# Tuning a minibinder, side chain by side chain

Our target was the negative modulator of initiation of replication from Mannheimia succiniciproducens.

Target sequence: MKIIEVDEELYQYIASQTKSIGESASDILRRLLNLPVSGVNLTAVDLTQSTMNSTNEEKGTQLPAEKNVVAETPKPSSEQEIRTPARKQSTQSIQHIVTKVKNLLQSEAFQEESKMVVRFLNILSVLYRTNPESFAQATEQETSQGRTRTYYARDEATLLAAGNHTKPRQIPDTPYWVITNTNSGRKMLMLERTMQFMELPEELIDEVRPYFAVV

Starting binder: QSFPAALADFIQEFQQIAARRKPKSPEDMERFIEMFLRHLKFFIRMYRKKERKKRKKRKKKKHN

Predicted structure:
């Protein structure tokens, strides 16, 4: 029992884009996106398979350079270990965040939300809740590096003082506040910088970006 | 902006993403199309909500 009305709206649009009787929705979508024919058209794939026959890339070897091995200095026996186990994000930690953000983006509540500022706040909320330490470092980086613009704070008053009509809002389920008097492009830039600091892959950032394009 | 023009811009954005990502395998193409359909559904939904709001505002203005 699926989303019939959502499919209905999409199908009405796709049907309006039909150029030949009997075109499938898949055919129309591939044409619209300039995508190559894929496994849906097995015969077309098989036919184009045989055109690949050139092998003209063989570069002469880059030199197999062996490096001079530097004899290291002996270790002083009094090294202070004290490497606090301050953790960078592991691959597993990053993948966990990616999964949670994708789940938010695919949720019906997110897809139904017409207010861009609410989408912005909900994405920030997931970023914090999945890794509060990384989020805190990302938002504090701006104040310790350049200074200047205060976008996030742990209280409303700091953001009210940061400029005129900043419209601070609390990020849901977090102790952080964020200014919201920015346009959609600035909101996406704020998200992008936070996600990049949190080491999230560019593919995820590209998946978020269209939700902040003006419509 | 009219719906056909807005939609053309939206589609062009995804054509550019497809050109950058160059989905390679049939599986990658399927995932890209699924992502595109989610965004297209969102785009149509938001455009129609905007249009319903505009029509309600015009009805109220025209009735004094």
């Amino acid at each position: 029992m699926k989303i019939i009305e959502v499919d209905e709206e999409l199908y009405q649009y796709i049907a309006s884009q039909t150029k030949s009787i009997g075109e499938s929705a898949s055919d129309i979508l591939r044409r619209l996106l300039n995508l190559p024919v894929s496994g849906v058209n097995l015969t077309a794939v098989d036919l184009t398979q045989s055109t690949m026959n050139s092998t003209n890339e063989e570069k002469g070897t880059q030199l197999p350079a062996e490096k001079n091995v530097v004899a290291e200095t002996p270790k002083p026996s009094s090294e202070q270990e004290i490497r606090t186990p301050a953790r960078k994000q592991s691959t597993q930690s990053i993948q966990h965040i990616v999964t949670k953000v994708k789940n938010l983006l695919q949720s019906e509540a997110f897809q139904e939300e017409s207010k861009m500022v609410v989408r912005f706040l909900n994405i920030l909320s997931v970023l914090y809740r999945t890794n509060p330490e990384s989020f805190a470092q990302a938002t504090e980086q701006e104040t310790s590096q350049g200074r200047t613009r205060t976008y996030y704070a742990r209280d409303e008053a700091t953001l009210l003082a940061a400029g005129n009509h900043t419209k601070p809002r609390q990020i849901p389920d977090t102790p952080y506040w964020v200014i919201t008097n920015t346009n959609s492009g600035r909101k996406m830039l704020m998200l992008e910088r936070t996600m990049q600091f949190m080491e999230l892959p560019e593919e995820l950032i590209d998946e978020v970006r269209p939700y902040f394009a003006v419509v | 902006q009219s719906f056909p023009a807005a939609l053309a811009d939206f589609i062009q954005e995804f054509q550019q993403i497809a050109a950058r990502r160059k989905p390679k395998s049939p599986e990658d193409m399927e995932r890209f199309i699924e992502m595109f359909l989610r965004h297209l559904k969102f785009f149509i939904r938001m455009y129609r909500k905007k249009e319903r709001k505009k029509r309600k505002k015009r009805k109220k203005k025209k009735h004094n």

Every structure and binding outcome here was predicted by computer rather than measured.

## Round 1

We began on the binder's second helix, with isoleucine 44 to phenylalanine and methionine 46 to glutamine. Our calculations indicated that the pair was about neutral toward complex formation. Phe44 settled against the target's Glu9, Leu10 and Tyr13, where isoleucine had only grazed the first two, and Gln46 hydrogen-bonded to the target backbone. Salt bridges disappeared elsewhere, perhaps offsetting this. The start remained the running best.

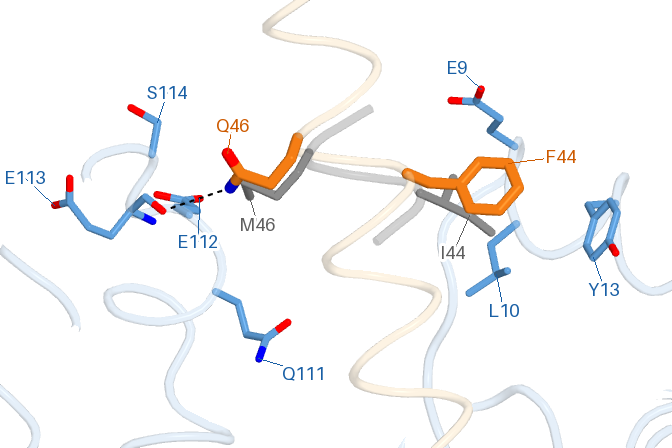
Isoleucine 44 to phenylalanine and methionine 46 to glutamine, old side chains gray and new orange, with target residues including Leu10, Tyr13 and Glu113 in blue. Dashes in these pictures mark polar contacts in a single prediction; the text follows the consensus of the predictions, so the two can differ.

## Round 2

And methionine 46 to glutamine alone? Against the target, it made for an essentially unchanged binder in the prediction. Glutamine kept methionine's contact with target Ser114 and bonded to the Glu113 backbone. Amides also bond well to water, so the net gain may have been small.

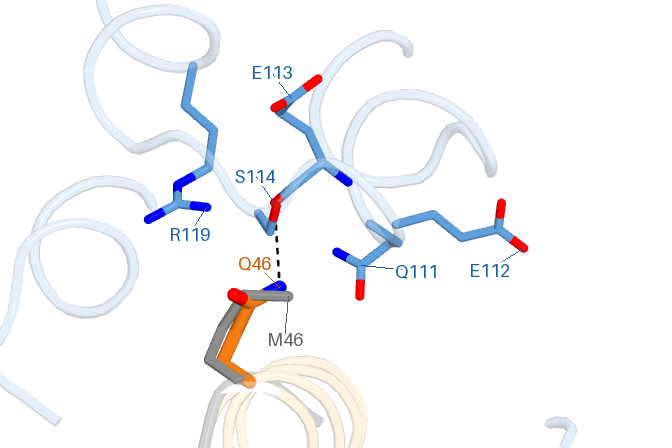
Methionine 46 to glutamine near target Glu113 and Ser114, with the old binder overlaid on the new pose.

## Round 3

Given alanine 18 to isoleucine and phenylalanine 36 to tyrosine, the variant was expected to fall short of the running best in binding. The pose shifted, Ile18 found no steady partner, and Tyr36 kept target Leu33 but lost Leu29. A hydroxyl may have suited those greasy leucines poorly, though either mutation could have been responsible.

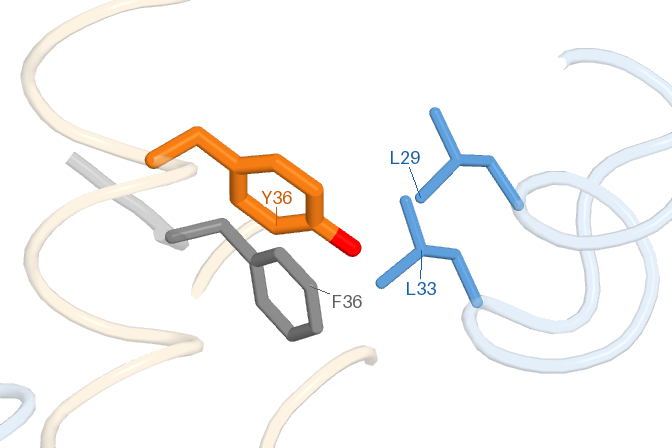
Phenylalanine 36 to tyrosine beside target Leu29 and Leu33.

## Round 4

Carrying aspartate 9 to lysine and methionine 46 to glutamine, the binder formed a modelled interaction that roughly matched the running best's. Position 9 had no lasting target contact with either charge, probably explaining its tolerance. Gln46 repeated its backbone bond and also reached target Val215.

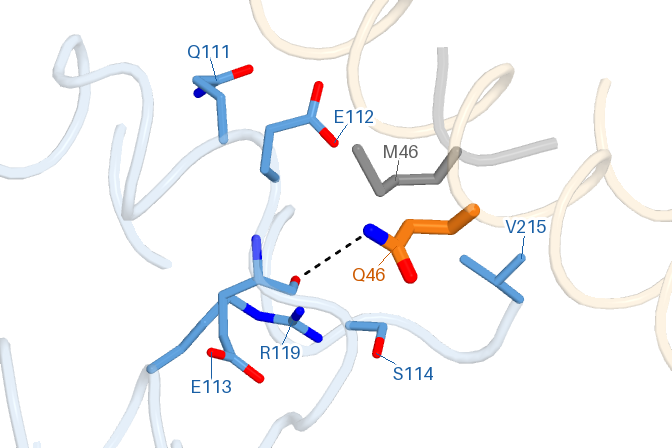
Methionine 46 to glutamine with target Glu113, Ser114 and Val215.

## Round 5

According to the structural model, leucine 7 to tyrosine with arginine 45 to tyrosine left binding about the same. Tyr7 added a hydrogen bond to the existing packing against target Tyr13. Tyr45 still touched target Glu112 but, being uncharged, gave up arginine's salt bridges to Glu108 and Glu112. Gain and loss may have cancelled.

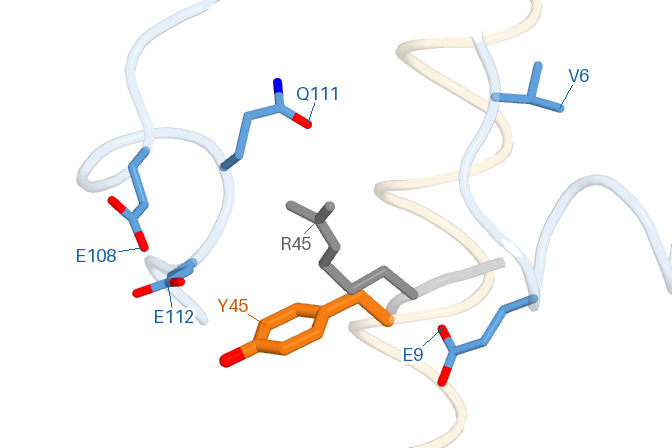
Arginine 45 to tyrosine near target Glu108, Gln111 and Glu112.

## Round 6

The predicted consequence of glutamate 27 to glycine, methionine 46 to glutamine and lysine 50 to alanine was preserved binding. Position 27 stayed off the interface, and Gln46 again bonded to target Glu113. Ala50 lost lysine's hydrogen bond to the target's Val215 backbone, suggesting that bond was dispensable.

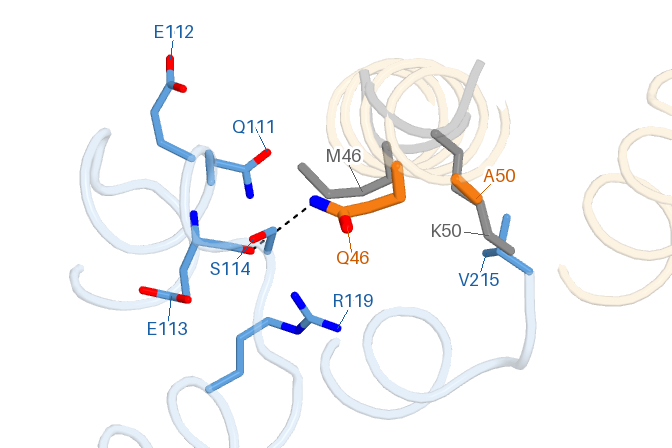
Methionine 46 to glutamine and lysine 50 to alanine, with target Glu113, Ser114 and Val215.

## Round 7

Our calculations indicated that isoleucine 44 to serine had little effect on complex formation. Where isoleucine had brushed the surface, the small, polar serine hydrogen-bonded to target Asp7 and rested against Leu10. These contacts brought no clear advantage, so the start was still our running best.

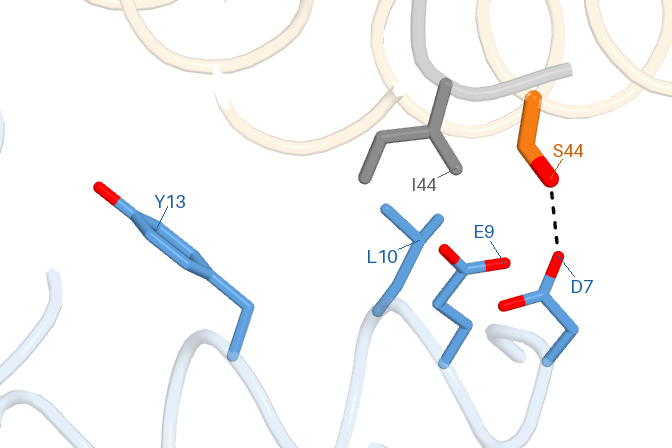
Isoleucine 44 to serine among target Asp7, Glu9, Leu10 and Tyr13.

## Round 8

Methionine 29 to tyrosine with phenylalanine 42 to serine made for a far worse predicted binder. Phe42 had lain against the target's Gln111, Arg119 and Tyr211. Serine bonded to Arg119 but kept only the Tyr211 packing. Since Tyr29 extended its contacts from target Pro36 to Leu35 and Leu42, the missing ring was the likelier cause, though it was not tested alone.

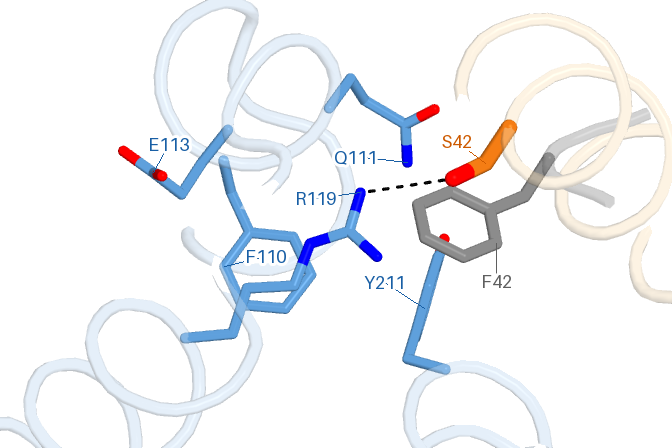
Phenylalanine 42 to serine with target Gln111, Arg119 and Tyr211.

## Round 9

Given methionine 46 to glutamine and lysine 49 to isoleucine, binding was expected to trail the running best. Ile49 touched target Glu112 but lost lysine's salt bridge and backbone bond there. Gln46 bonded to the target backbone but no longer lay against Ser114. Glutamine alone had been neutral, which pointed to Ile49 in this particular combination.

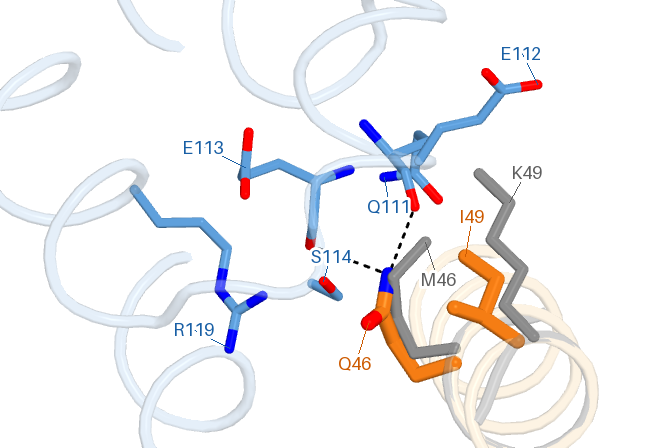
Methionine 46 to glutamine and lysine 49 to isoleucine near target Glu112 and Ser114, with the old binder overlaid.

## Round 10

Carrying only phenylalanine 36 to methionine, the binder formed a weaker computed interaction than the running best. The ring had pressed against target Leu29 and Leu33, whereas methionine scarcely reached Leu33. Being hydrophobic was apparently not enough: this spot seemed to need phenylalanine's broad, rigid shape.

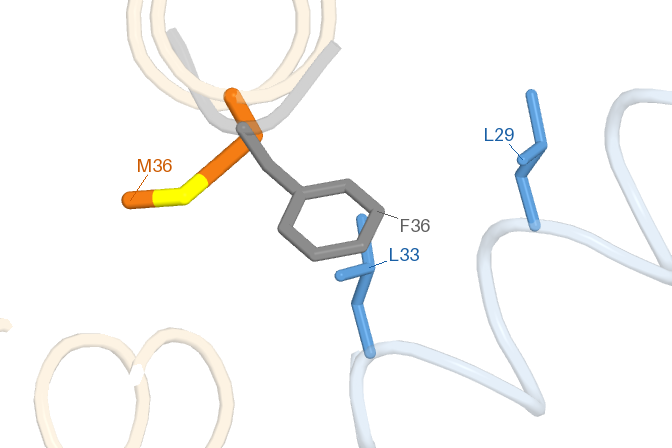
Phenylalanine 36 to methionine beside target Leu29 and Leu33.

## Round 11

According to the model, proline 26 to tyrosine left binding essentially unaffected. Proline had no steady partner, while tyrosine met target Leu42 and Thr43 and bonded to the Leu42 backbone. The contacts did not explain why this extra reach earned nothing.

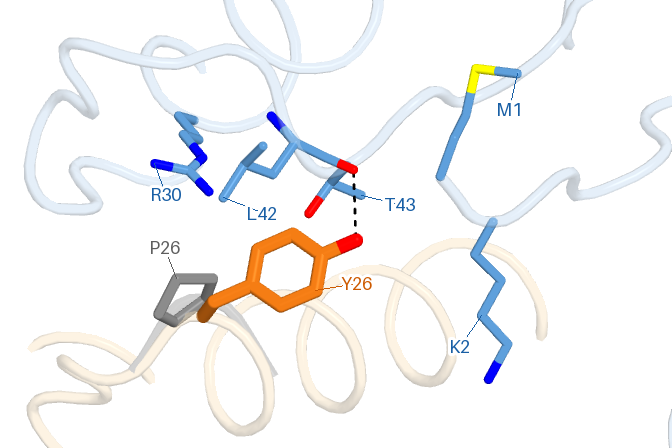
Proline 26 to tyrosine near target Leu42 and Thr43, with the old binder overlaid.

## Round 12

The computed consequence of leucine 7 to valine and phenylalanine 42 to glutamine was weakened binding. Val7 still touched target Tyr13. Gln42 bonded to the target's Gln111 backbone but let go of Arg119 and Tyr211. Again, a polar group seemed a poor substitute for the ring, although valine may have contributed.

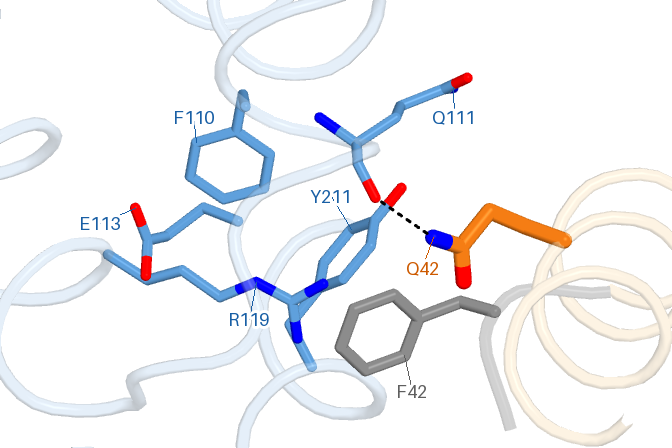
Phenylalanine 42 to glutamine with target Gln111, Arg119 and Tyr211.

## Round 13

Our calculations indicated that tyrosine 47 to phenylalanine slightly favored complex formation, and this variant replaced the start as the running best. Neither ring touched the target steadily, so direct contacts did not explain the gain. Elsewhere, binder Glu13 met target Pro210, and binder Met29 met target Arg30.

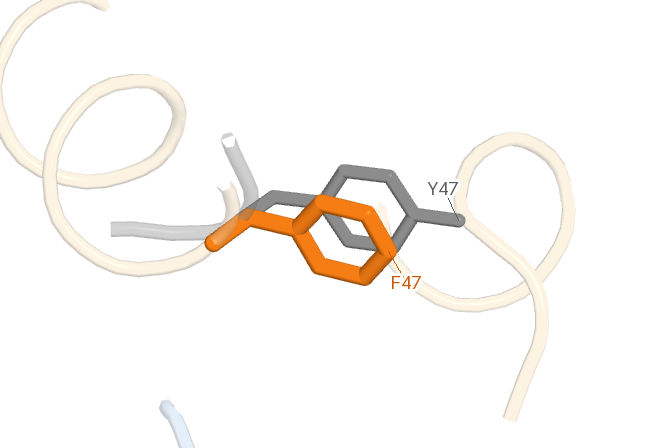
Tyrosine 47 to phenylalanine, with no target residue near enough to draw.

## Round 14

Against the target, glutamate 13 to methionine with lysine 49 to isoleucine made for a better predicted binder, and both were carried forward. Glu13 had touched target Pro210, and Met13 covered Ala213 as well, plausibly suiting that nonpolar patch better than a charge did. Ile49 traded a bond to the target's Glu112 backbone for packing against Ser114. Recall that it also appeared in round 9, so its own contribution remained uncertain.

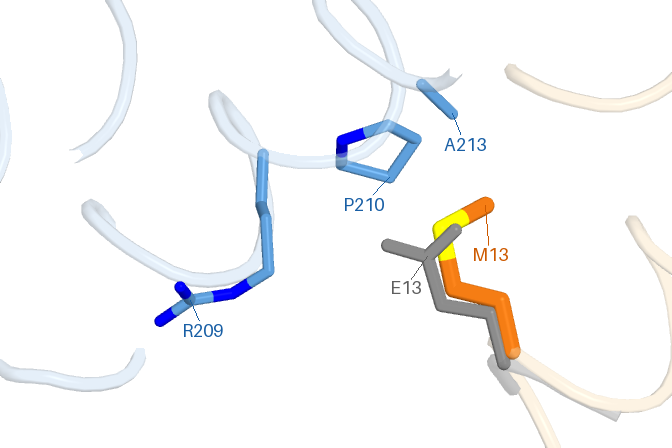
Glutamate 13 to methionine beside target Arg209, Pro210 and Ala213.

## Round 15

Given methionine 29 to glutamine, glutamate 34 to lysine and histidine 39 to isoleucine, the variant was expected to bind about as well as the running best, which stayed in place. Gln29 gained a hydrogen bond to target Arg30, while the charge reversal at 34 removed a salt bridge to target Lys2. Ile39 lost target Glu207 but kept Pro210 and Tyr211. These exchanges may have balanced out.

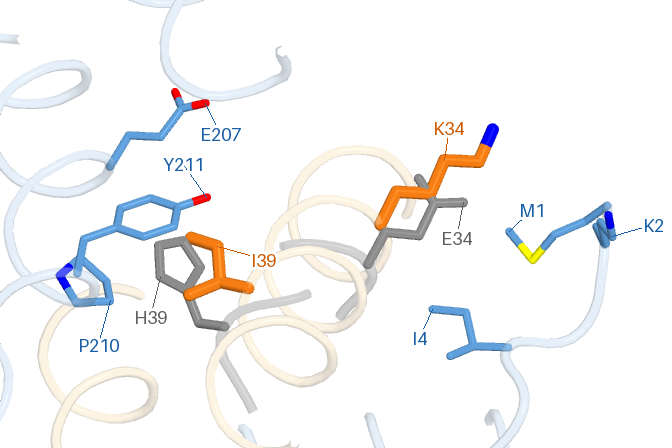
Histidine 39 to isoleucine and glutamate 34 to lysine, with target Lys2, Glu207, Pro210 and Tyr211.

## Round 16

Carrying isoleucine 11 to threonine, methionine 29 to isoleucine and lysine 50 to alanine, the binder formed a stronger modelled interaction and became the running best. Thr11 loosened its contact with target Tyr13, as did Ala50 with target Val215. Ile29 kept target Arg30 and Pro36 with a less flexible side chain. Meanwhile, binder Phe10 gained target Pro210 and Ala213, and binder Phe43 also reached Ala213. The benefit may have been indirect, and no single mutation could claim it.

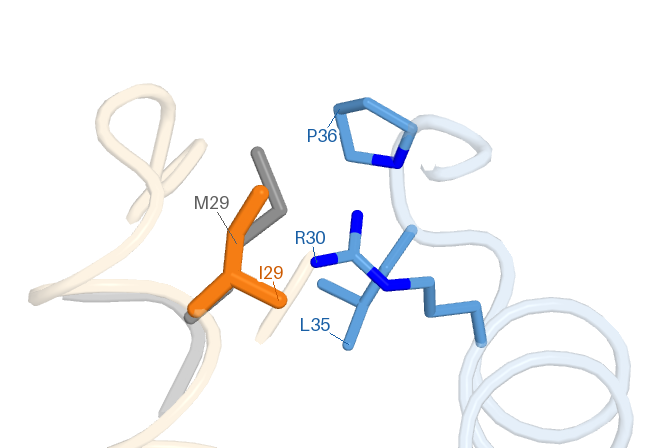
Methionine 29 to isoleucine near target Arg30, Leu35 and Pro36.

## Round 17

According to the model, glutamate 34 to tryptophan hardly altered binding, and it was not kept. Glutamate had rested against target Lys2 and Ile4. The large ring instead met target Ser54, Thr55 and Glu58, apparently swapping one patch for another of similar value.

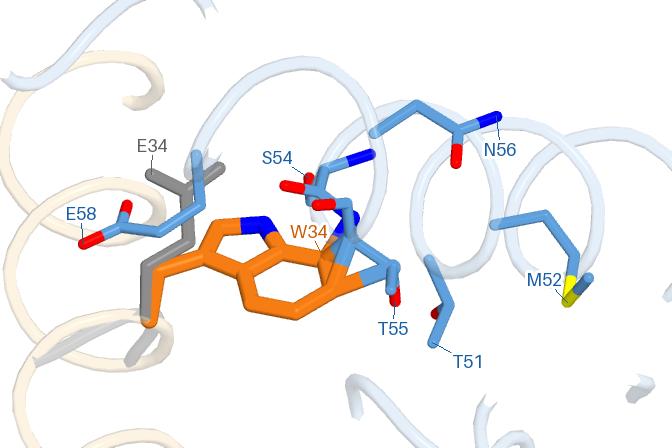
Glutamate 34 to tryptophan near target Ser54, Thr55 and Glu58, with the old binder overlaid.

## Round 18

The predicted consequence of phenylalanine 10 to tyrosine and isoleucine 44 to phenylalanine was slightly weakened binding. Yet both added contacts: Tyr10 bonded to the target's Pro210 backbone and reached Val214, while Phe44 spread from target Leu10 to Glu9 and Tyr13. Elsewhere, binder Phe32 and Phe43 lost packing, which may have outweighed those gains.

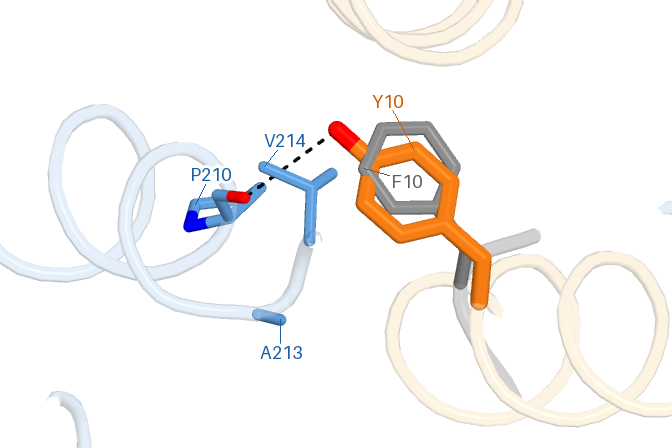
Phenylalanine 10 to tyrosine beside target Pro210, Ala213 and Val214.

## Round 19

Our calculations indicated that phenylalanine 14 to isoleucine, isoleucine 17 to lysine and lysine 41 to tyrosine together strongly disfavored complex formation. Previously, Phe14 had covered target Pro210, Ile17 had touched target Asp206, and Lys41 had skimmed target Asp7 and Leu10. The variant could not be placed reliably, so lost packing along the first helix was only a possible explanation.

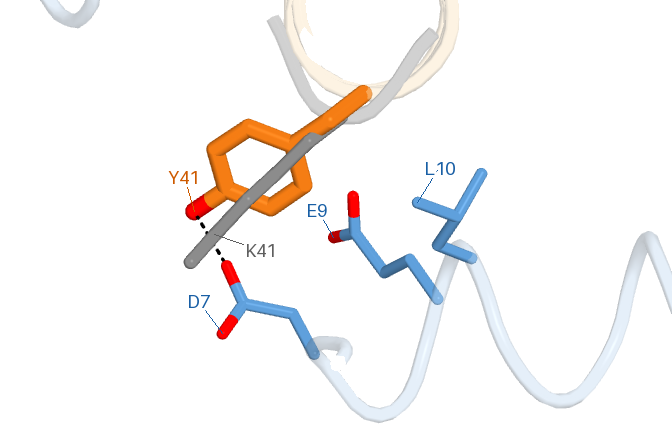
Lysine 41 to tyrosine with target Asp7, Glu9 and Leu10.

## What the target wanted

The overall best came from round 16 and carried Thr11, Met13, Ile29, Phe47, Ile49 and Ala50. It was predicted to bind far better than the start, with a confidently modelled interface.

Final binder: QSFPAALADFTQMFQQIAARRKPKSPEDIERFIEMFLRHLKFFIRMFRIAERKKRKKRKKKKHN

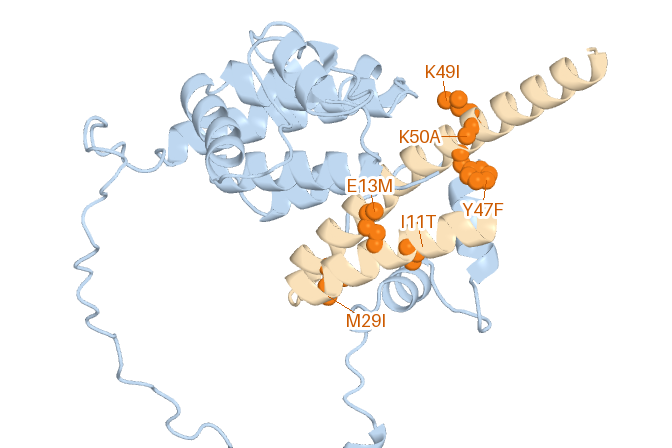
The final complex, with the target pale blue, the binder pale orange and side chains differing from the start as orange spheres.

So what should we take away? The predictions favored nonpolar coverage of two target regions. Around the target's Leu29, Leu33 and Leu35 sat binder Phe32, Ile33, Phe36 and Leu37, with the clearest evidence for phenylalanine at 36. Along the target's Pro210 to Val215 lay binder Phe10, Met13, Phe14, Phe42 and Phe43, where combined mutations suggested keeping rings at 42 and perhaps 14, and a nonpolar side chain at 13. Beside these, binder Arg20, Arg21 and Arg38 supplied positive partners for target Asp206 and Glu207, although those arginines were never varied.

The predictions tolerated changes at binder positions 9, 26, 27, 34, 44, 46 and 50. They disfavored variants that replaced Phe36 or put a polar side chain at 42, and they seldom rewarded an extra hydrogen bond. Above all, they favored keeping the central aromatic packing intact while extending nonpolar contact around it.